The awkward thing about this site is that it offers no single kind of chemistry to aim at. Acidic and basic side chains sit close together, with a few greasy ones between them, so a charge that pairs well with one target residue can repel its neighbour. The target is the HTH cro/C1-type domain-containing protein from Fastidiosibacteraceae, and the binder is an antibody Fv. The structures are computed models, and each verdict on binding comes from a computed estimate of the interface; nothing here has been measured.

Target: MSKHTQHPGLVFKSLVIDEDKDLNISKVADMLGITRVALSRVVNGKASLTPDLAARIEKVFNISSALMLKIQASYDSQKATKKLESLELAPYQPAFNQHI

Starting heavy and light variable domains: VH: EVQLQESGPSLVKPSQTLSLTCSVTGDSDTGDLWSWIRKFPGNKLEYMGYIDFEDDTNYHPSLKSRISITRDTSKNQYYLQLNSVTTEDTATYYCARGFLRYWGQGTSVTVSS VL: DIVLTQSPATLSVTPGDSVSLSCRASQSVRIFLHWYQQKSHESPRLLIKYANVLMSGIPSRFSGSGSGTDFTLSINSVETEDFGMYFCQQDIKTPWTFGGGTKLEIK

Predicted structure:
């Protein structure tokens, strides 16, 4: 489940840009009122899909901003968890464990 | 703010090449298309073509054999070259950016012997 | 080429009137239809993008509607500064094209 979470920018590109022959990154950036470079970084997984961008996407493309942000959170969680695998951290032991 | 200014000759003789420059100031990354448009006597607008950020061009089919749009990003300048002009090319020429969101002030070109 | 037909060619009105300008496309342009104003001795000014999106700084008396082939620019209570030429433009298919324009003039 979490191992297969795509970056939400790639999900957006697949749902909208790739499915419409009349759209490209440049046109969609214009429709969203952001720079082409800003959108390109997001749809290539190089920048986070921010709440502001999610709201713009909802307004223009009728895709739930809450859904886009949940995908971003899942992606971020998966990335952070993978980075943690190289760290040596000790689990916290609750006080009830200390008495038994 | 993005600002555009066209420059070039106001008079060109038939059969010569019309060369215009678009100088851009402000944030040049407000879109990836740089366009040339002209307005004929009688208020008819014609989209001539564009160049994008990868130097790919798209030209009006009626102009394809004699038009060239190029750019020099180090100078923030865009160029129109129109070969073999006739009196029918007499027009006000505009450069534009951001899918025609930002327009230059225009430059009047007369083709006359 | 996609032909954009604007009507009427000339519209004479008194300030305070409300008006509608028509643009009809020879084939569907979906929402990729934009409206420009051009006053004498000025460059075109973008009013509306994507059929109905009002640009920042444009008065709210301007609005756009339509999709596909039939589009309308509406001006609610025309002001003296609104007189001039109005053009529609499509960018769905190259070559991108403009309508022939509507001249809005004082009666």
């Amino acid at each position: 489940m979490s191992k297969h979470t795509q970056h939400p920018g790639l999900v957006f590109k697949s749902l909208v840009i790739d499915e419409d022959k009349d759209l490209n990154i440049s046109k969609v950036a214009d429709m969203l009122g952001i720079t082409r470079v800003a959108l390109s970084r997001v749809v290539n997984g190089k920048a986070s899909l921010t709440p502001d961008l999610a709201a713009r996407i909802e307004k223009v493309f009728n895709i739930s901003s809450a859904l886009m942000l949940k995908i971003q959170a899942s992606y971020d969680s998966q990335k952070a968890t993978k980075k943690l695998e190289s760290l040596e951290l000790a689990p916290y032991q609750p006080a009830f464990n200390q008495h038994i | 703010e993005v600002q555009l200014q066209e420059s070039g000759p106001s008079l060109v003789k038939p059969s010569q090449t019309l060369s215009l420059t678009c100088s851009v100031t402000g944030d040049s990354d407000t879109g990836d298309l740089w366009s040339w448009i002209r307005k004929f006597p009688g208020n008819k607008l014609e989209y001539m073509g564009y160049i994008d950020f990868e130097d790919d061009t798209n030209y009006h089919p009626s102009l394809k054999s004699r038009i060239s749009i190029t750019r020099d990003t180090s100078k923030n300048q865009y160029y129109l070259q129109l070969n073999s002009v006739t009196t029918e090319d007499t027009a006000t020429y505009y450069c534009a950016r951001g899918f025609l969101r930002y327009w230059g002030q225009g430059t009047s070109v007369t083709v006359s012997s | 080429d996609i032909v954009l037909t604007q009507s009427p060619a000339t519209l004479s009105v008194t300030p305070g009137d409300s008006v509608s300008l028509s643009c009809r496309a020879s084939q569907s342009v979906r929402i990729f239809l934009h409206w420009y104003q051009q006053k004498s001795h000025e460059s075109p000014r973008l009013l509306i993008k994507y059929a109905n999106v009002l640009m920042s700084g444009i008065p709210s008396r301007f609005s756009g509607s339509g999709s596909g082939t039939d589009f309308t620019l509406s001006i609610n209570s025309v002001e003296t500064e609104d007189f001039g030429m109005y053009f529609c433009q499509q960018d769905i298919k190259t070559p991108w094209t403009f309508g022939g324009g509507t001249k809005l003039e004082i009666k």

Numbering is sequential along each chain, so it won't match the usual antibody schemes.

In the starting model, the heavy chain puts D32 (CDR-H1) against the target's S26 and R36, with a salt bridge to R36. Heavy F53 (CDR-H2) also packs on R36, and heavy F99 (CDR-H3) covers S26, K27 and D30. On the light chain, R30 (CDR-L1) pairs with the target's D20 and D22, F32 (CDR-L1) packs on L23 and K27, and framework K49 pairs with D30. Light Y50 (CDR-L2) packs on K27 and M31 and hydrogen-bonds to D30. In CDR-L3, light D91 pairs with K27, and light I92 rests on D22.

## Round 1: heavy D32→W/F99→L

Owing to heavy D32→W/F99→L, the complex is predicted to weaken greatly. The old D32 bridges to the target's R36, and the old F99 packs on S26, K27 and D30. The model finds no trustworthy placement for the new pair, so there are no new contacts to read. Tryptophan has no negative charge to offer R36, which probably hurts, but the two changes can't be separated here. The start remains the running best.

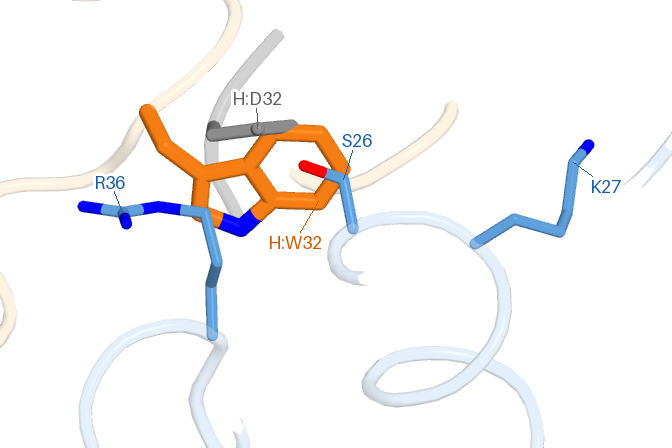
Heavy D32→W laid onto the earlier design's pose, near the target's S26, K27 and R36; old side chain gray, new one orange, target residues blue. Dashes in these pictures mark polar contacts in a single prediction; the description keeps to bonds found in a majority of the models.

## Round 2: light I92→N

Predicted binding of the target after light I92→N deteriorates sharply. Isoleucine packs on the target's D22 from CDR-L3; with asparagine, the modelled pose is too uncertain to interpret. A likely reason is that a polar side chain can't replace isoleucine's greasy contact. The running best is unchanged.

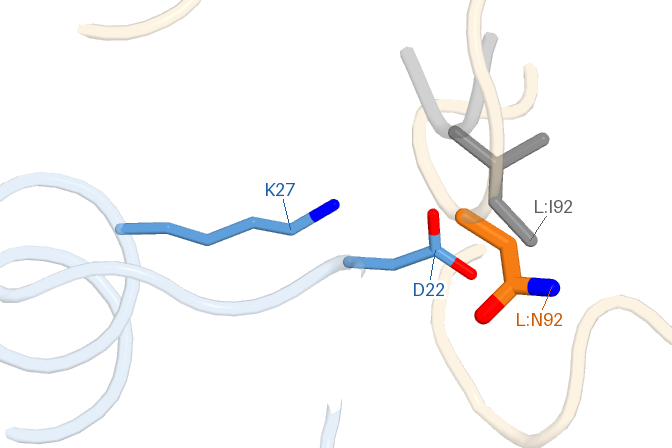
Light I92→N, with the target's D22 and K27.

## Round 3: light R30→Q/D91→S

What light R30→Q/D91→S does, basically, is reduce predicted binding by a wide margin. Before the change, R30 pairs with the target's D20 and D22, while D91 pairs with K27. Both replacements are uncharged, so neither can form a salt bridge, and that plausibly explains the drop. The new pose is unreliable, and the round doesn't say which loss matters more. The start still leads.

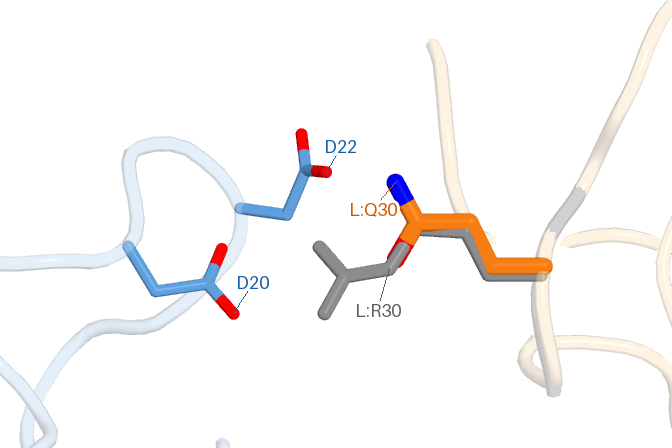
Light R30→Q laid onto the earlier design's pose, beside the target's D20 and D22.

## Round 4: heavy D32→S

Owing to heavy D32→S, the complex is expected to weaken a great deal. This time D32 changes alone. Serine is small and polar but uncharged, so the salt bridge to the target's R36 can't survive, which is the probable cause. The model doesn't settle on a dependable pose, so any replacement contact is unknown. The running best stays put.

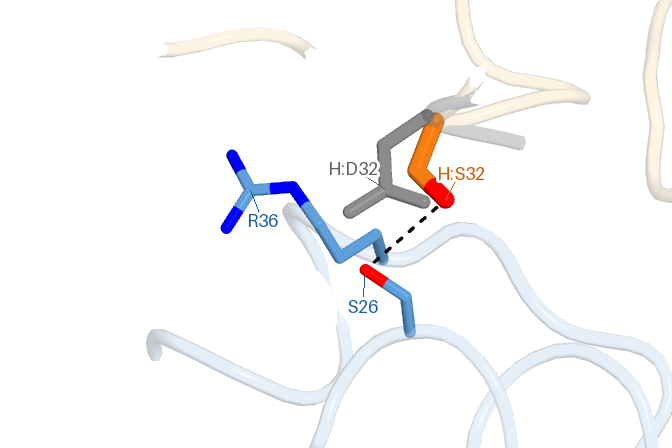
Heavy D32→S, with the target's S26 and R36.

## Round 5: heavy S28→T/L33→P

Predicted binding after heavy S28→T/L33→P deteriorates heavily. Both residues are in CDR-H1, and neither has a steady contact with the target beforehand. The new pose can't be trusted either, so the contacts don't explain this result. The start is kept.

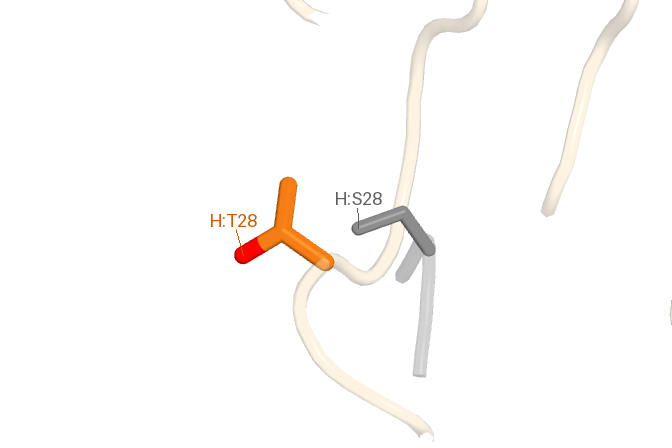
Heavy S28→T, with no target residue close enough to be drawn.

## Round 6: light Y50→Q

What light Y50→Q does, basically, is reduce predicted binding, plainly but not drastically. Tyrosine packs on the target's K27 and M31 and hydrogen-bonds to D30. Glutamine keeps only the M31 contact, although light K49 now hydrogen-bonds to the backbone of D30. The likely shortfall is the aromatic ring, which glutamine lacks. The running best doesn't move.

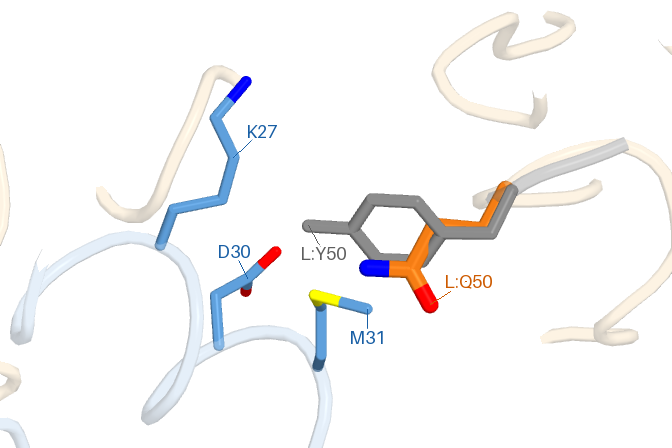
Light Y50→Q, with the target's K27, D30 and M31.

## Round 7: heavy D32→W/light R30→G

Owing to heavy D32→W/light R30→G, the complex is predicted to weaken severely. The old residues supply salt bridges at two places: heavy D32 to the target's R36, and light R30 to D20 and D22. Neither tryptophan nor glycine carries a charge, so losing both pairings is a reasonable explanation. The modelled pose is again too doubtful to show what replaces them, and the start remains in front.

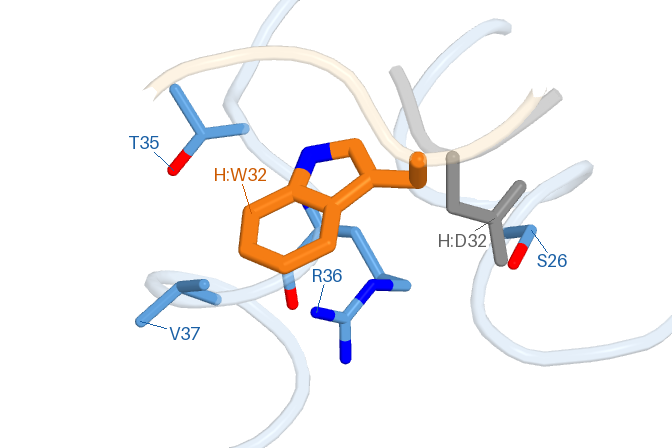
Heavy D32→W laid onto the earlier design's pose, near the target's S26, T35, R36 and V37.

## Round 8: heavy D56→S

Predicted binding of the target after heavy D56→S improves clearly. This CDR-H2 residue has no steady target contact before or after. The one recorded gain is elsewhere: light Y50 now also packs on the target's D30. The change removes a negative charge, which may ease repulsion from the target's acidic residues, but the contacts don't prove it. Heavy S56 is carried forward in the new running best.

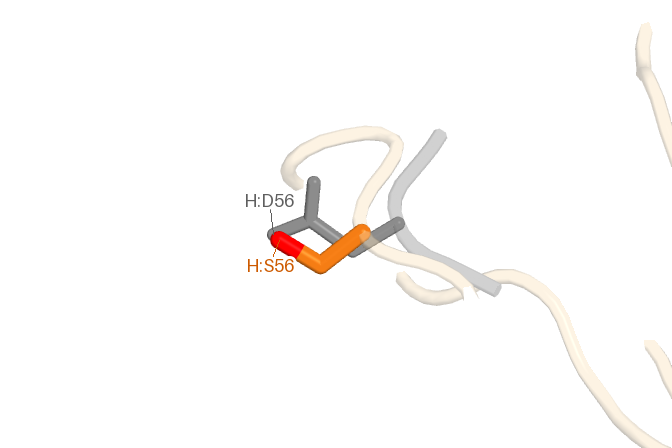
Heavy D56→S, with no target residue close enough to be drawn.

## Round 9: light D91→E/I92→V

What light D91→E/I92→V does, basically, is reduce predicted binding by a large amount. In the running best, D91 has both a salt bridge and a backbone hydrogen bond to the target's K27. Glutamate keeps the backbone bond but loses the salt bridge, perhaps because its longer side chain places the charge differently. V92 still packs on D22, while light Y50 loses its contact with K27. The two changes aren't separated, and neither is kept.

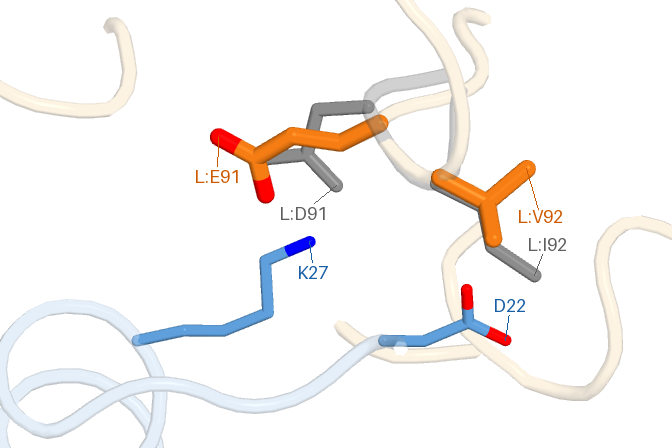
Light D91→E/I92→V, with the target's D22 and K27.

## Round 10: heavy F53→Y

Owing to heavy F53→Y, the complex is predicted to stay about as it was. Both side chains pack on the target's R36 from CDR-H2, and heavy R101 picks up a hydrogen bond to the backbone of D30. The shared aromatic ring probably accounts for the similar result. The running best keeps F53.

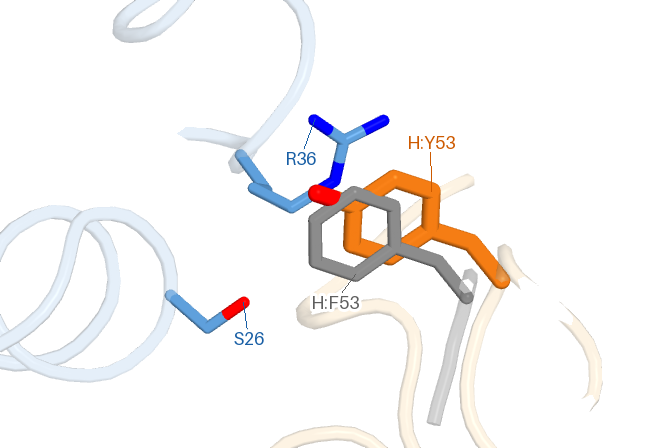
Heavy F53→Y, with the target's S26 and R36.

## Round 11: heavy L33→Y/D52→N

Predicted binding after heavy L33→Y/D52→N improves clearly. L33 (CDR-H1) has no steady target contact, and Y33 only grazes the target's N24 and S26. Position 52 (CDR-H2) has no steady contact in either form. Such faint contacts don't account for the gain, and the credit can't be divided between the two changes. Heavy Y33 and N52 join S56 in the new running best.

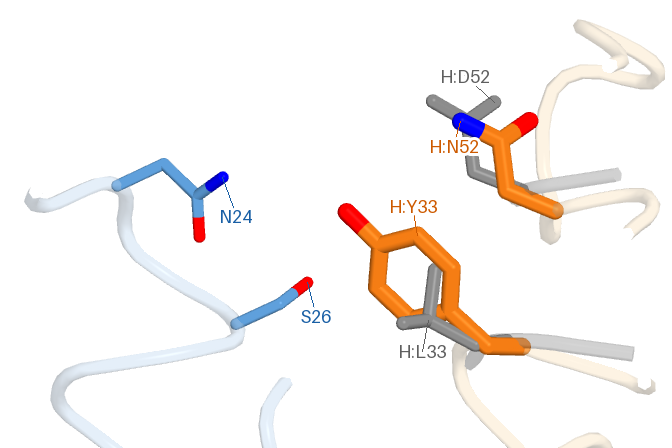
Heavy L33→Y/D52→N, with the target's N24 and S26.

## Round 12: heavy F99→D

What heavy F99→D does, basically, is reduce predicted binding severely. Phenylalanine packs on the target's S26, K27 and D30 from CDR-H3. Aspartate instead puts a negative charge close to the negative D30, and repulsion there is a likely cause. Light K49 gains a salt bridge with D30, but light Y50 loses K27. The running best retains F99.

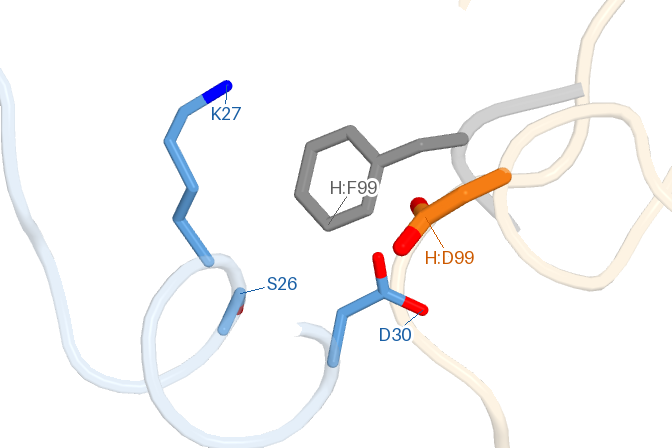
Heavy F99→D, with the target's S26, K27 and D30.

## Round 13: heavy Y33→N/light Y50→E

Owing to heavy Y33→N/light Y50→E, the complex is expected to weaken greatly. N33 loses the light touch on the target's N24 and S26. E50 still packs on M31 but gives up K27 and the hydrogen bond to D30, and its negative charge now sits near D30. That like-charge clash probably contributes. The pose also shifts, and heavy D32 no longer packs on R36. Neither change is kept, and their shares can't be told apart.

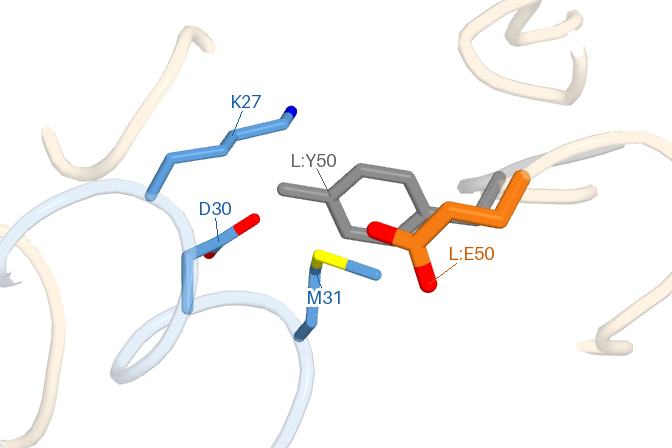
Light Y50→E, with the target's K27, D30 and M31.

## Round 14: heavy F99→S

Predicted binding after heavy F99→S deteriorates markedly. Serine makes a hydrogen bond to the target's D30, and light K49 gains a salt bridge to the same residue. Against that, the broad phenylalanine packing is gone, heavy R101 loses its salt bridge with D30, and light Y50 loses K27. Serine is probably too small to fill the space. F99 stays in the running best.

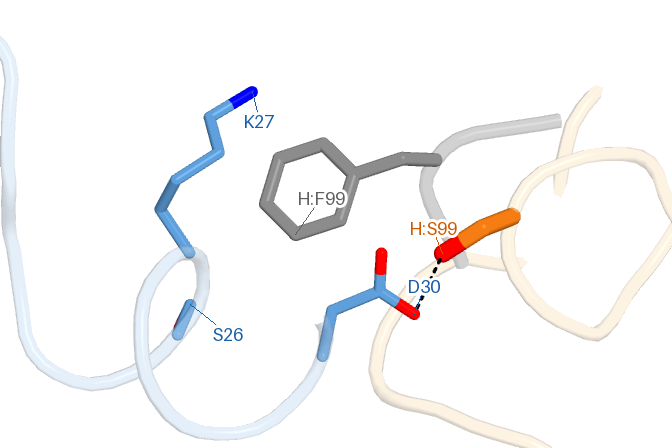
Heavy F99→S, with the target's S26, K27 and D30.

## Round 15: heavy D32→F/R101→F

What heavy D32→F/R101→F does, basically, is reduce predicted binding by a large margin. F32 still packs on the target's R36, and F101 packs on D30, but both original salt bridges to those residues disappear. Contact without the matching charge is apparently not enough. The pose shifts too, costing heavy F99 its D30 contact and light D91 its backbone hydrogen bond to K27. The running best is unchanged.

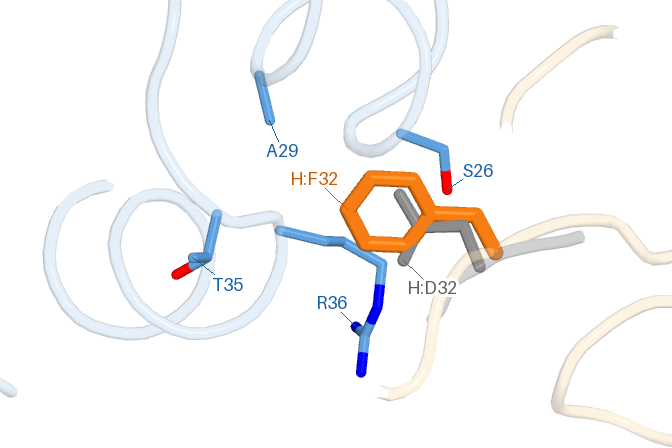
Heavy D32→F, with the target's S26, A29, T35 and R36.

## Round 16: heavy D32→E/Y33→S

Owing to heavy D32→E/Y33→S, the complex is predicted to weaken greatly. Glutamate keeps the negative charge, yet it has no steady contact with the target, so the pairing with R36 is lost. Its extra length may be the problem. S33 also loses the slight touch on N24 and S26. Light K49 gains a salt bridge to D30, but the design still falls well short. Neither change is carried forward.

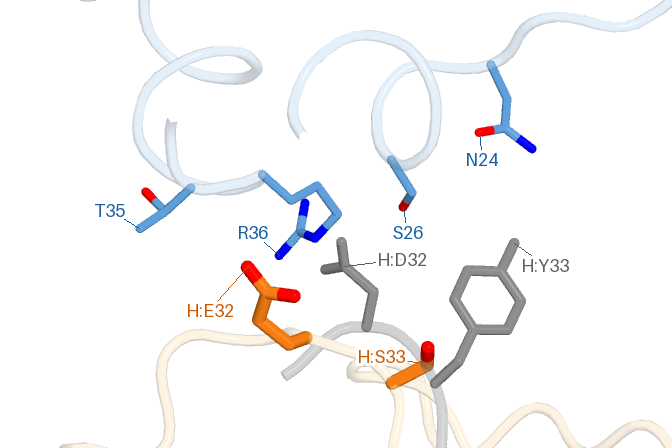
Heavy D32→E/Y33→S, with the target's N24, S26, T35 and R36.

## Round 17: light F32→Y/K49→R

Predicted binding after light F32→Y/K49→R deteriorates, though less than in the worst rounds. Y32 keeps the target's L23 and K27 and adds M31. R49 forms a salt bridge with D30 where K49 hydrogen-bonds to its backbone. The only recorded loss is light D91's backbone hydrogen bond to K27, so the contacts explain little of this. The running best keeps F32 and K49.

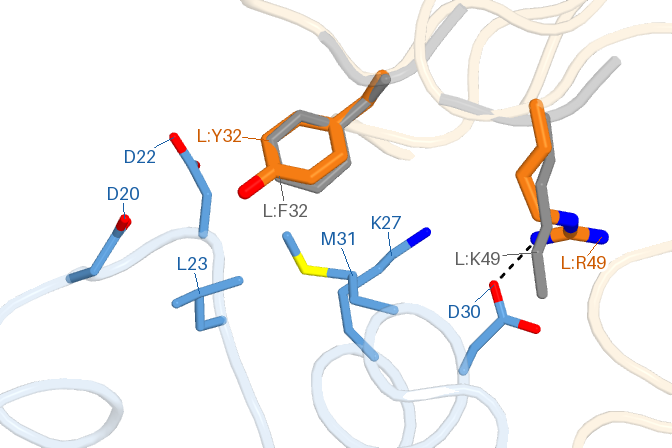
Light F32→Y/K49→R, with the target's D20, D22, L23, K27, D30 and M31.

## Where it ends up

The overall best is the round 11 design, which carries heavy L33→Y, D52→N and D56→S. It is predicted to be far better than the start, with moderate confidence in its modelled interface.

Final heavy and light variable domains: VH: EVQLQESGPSLVKPSQTLSLTCSVTGDSDTGDYWSWIRKFPGNKLEYMGYINFEDSTNYHPSLKSRISITRDTSKNQYYLQLNSVTTEDTATYYCARGFLRYWGQGTSVTVSS VL: DIVLTQSPATLSVTPGDSVSLSCRASQSVRIFLHWYQQKSHESPRLLIKYANVLMSGIPSRFSGSGSGTDFTLSINSVETEDFGMYFCQQDIKTPWTFGGGTKLEIK

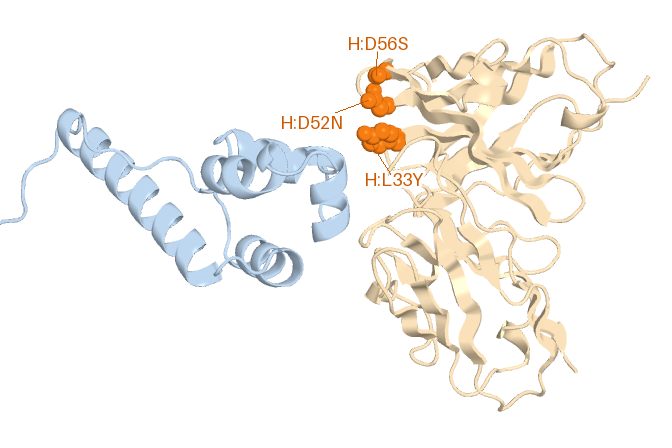
The whole final complex, target pale blue and binder pale orange, with the side chains that differ from the start as orange spheres.

## What this target wants from a binder

The predictions favor matching each charge in place. Heavy position 32 wants aspartate facing the target's R36: serine alone fails badly, and tryptophan, phenylalanine and even glutamate fail in combinations. Light D91 appears to do the same job for K27, and light R30 for D20 and D22, though both were only tested alongside other changes. Heavy R101 facing D30 carries the same doubt.

Between the charges, the predictions favor aromatic rings. Heavy F99 is the clearest case, since aspartate and serine each fail alone. Heavy position 53 accepts phenylalanine or tyrosine, and light Y50 outperforms glutamine. Light position 92 favors a greasy side chain over asparagine; valine keeps the contact, but was only tried beside D91→E.

What to avoid is new negative charge near the target's D30, or trading a paired charge for mere contact. Residues away from the interface deserve attention too: heavy D56→S helps on its own, while L33→Y and D52→N are only known to help together.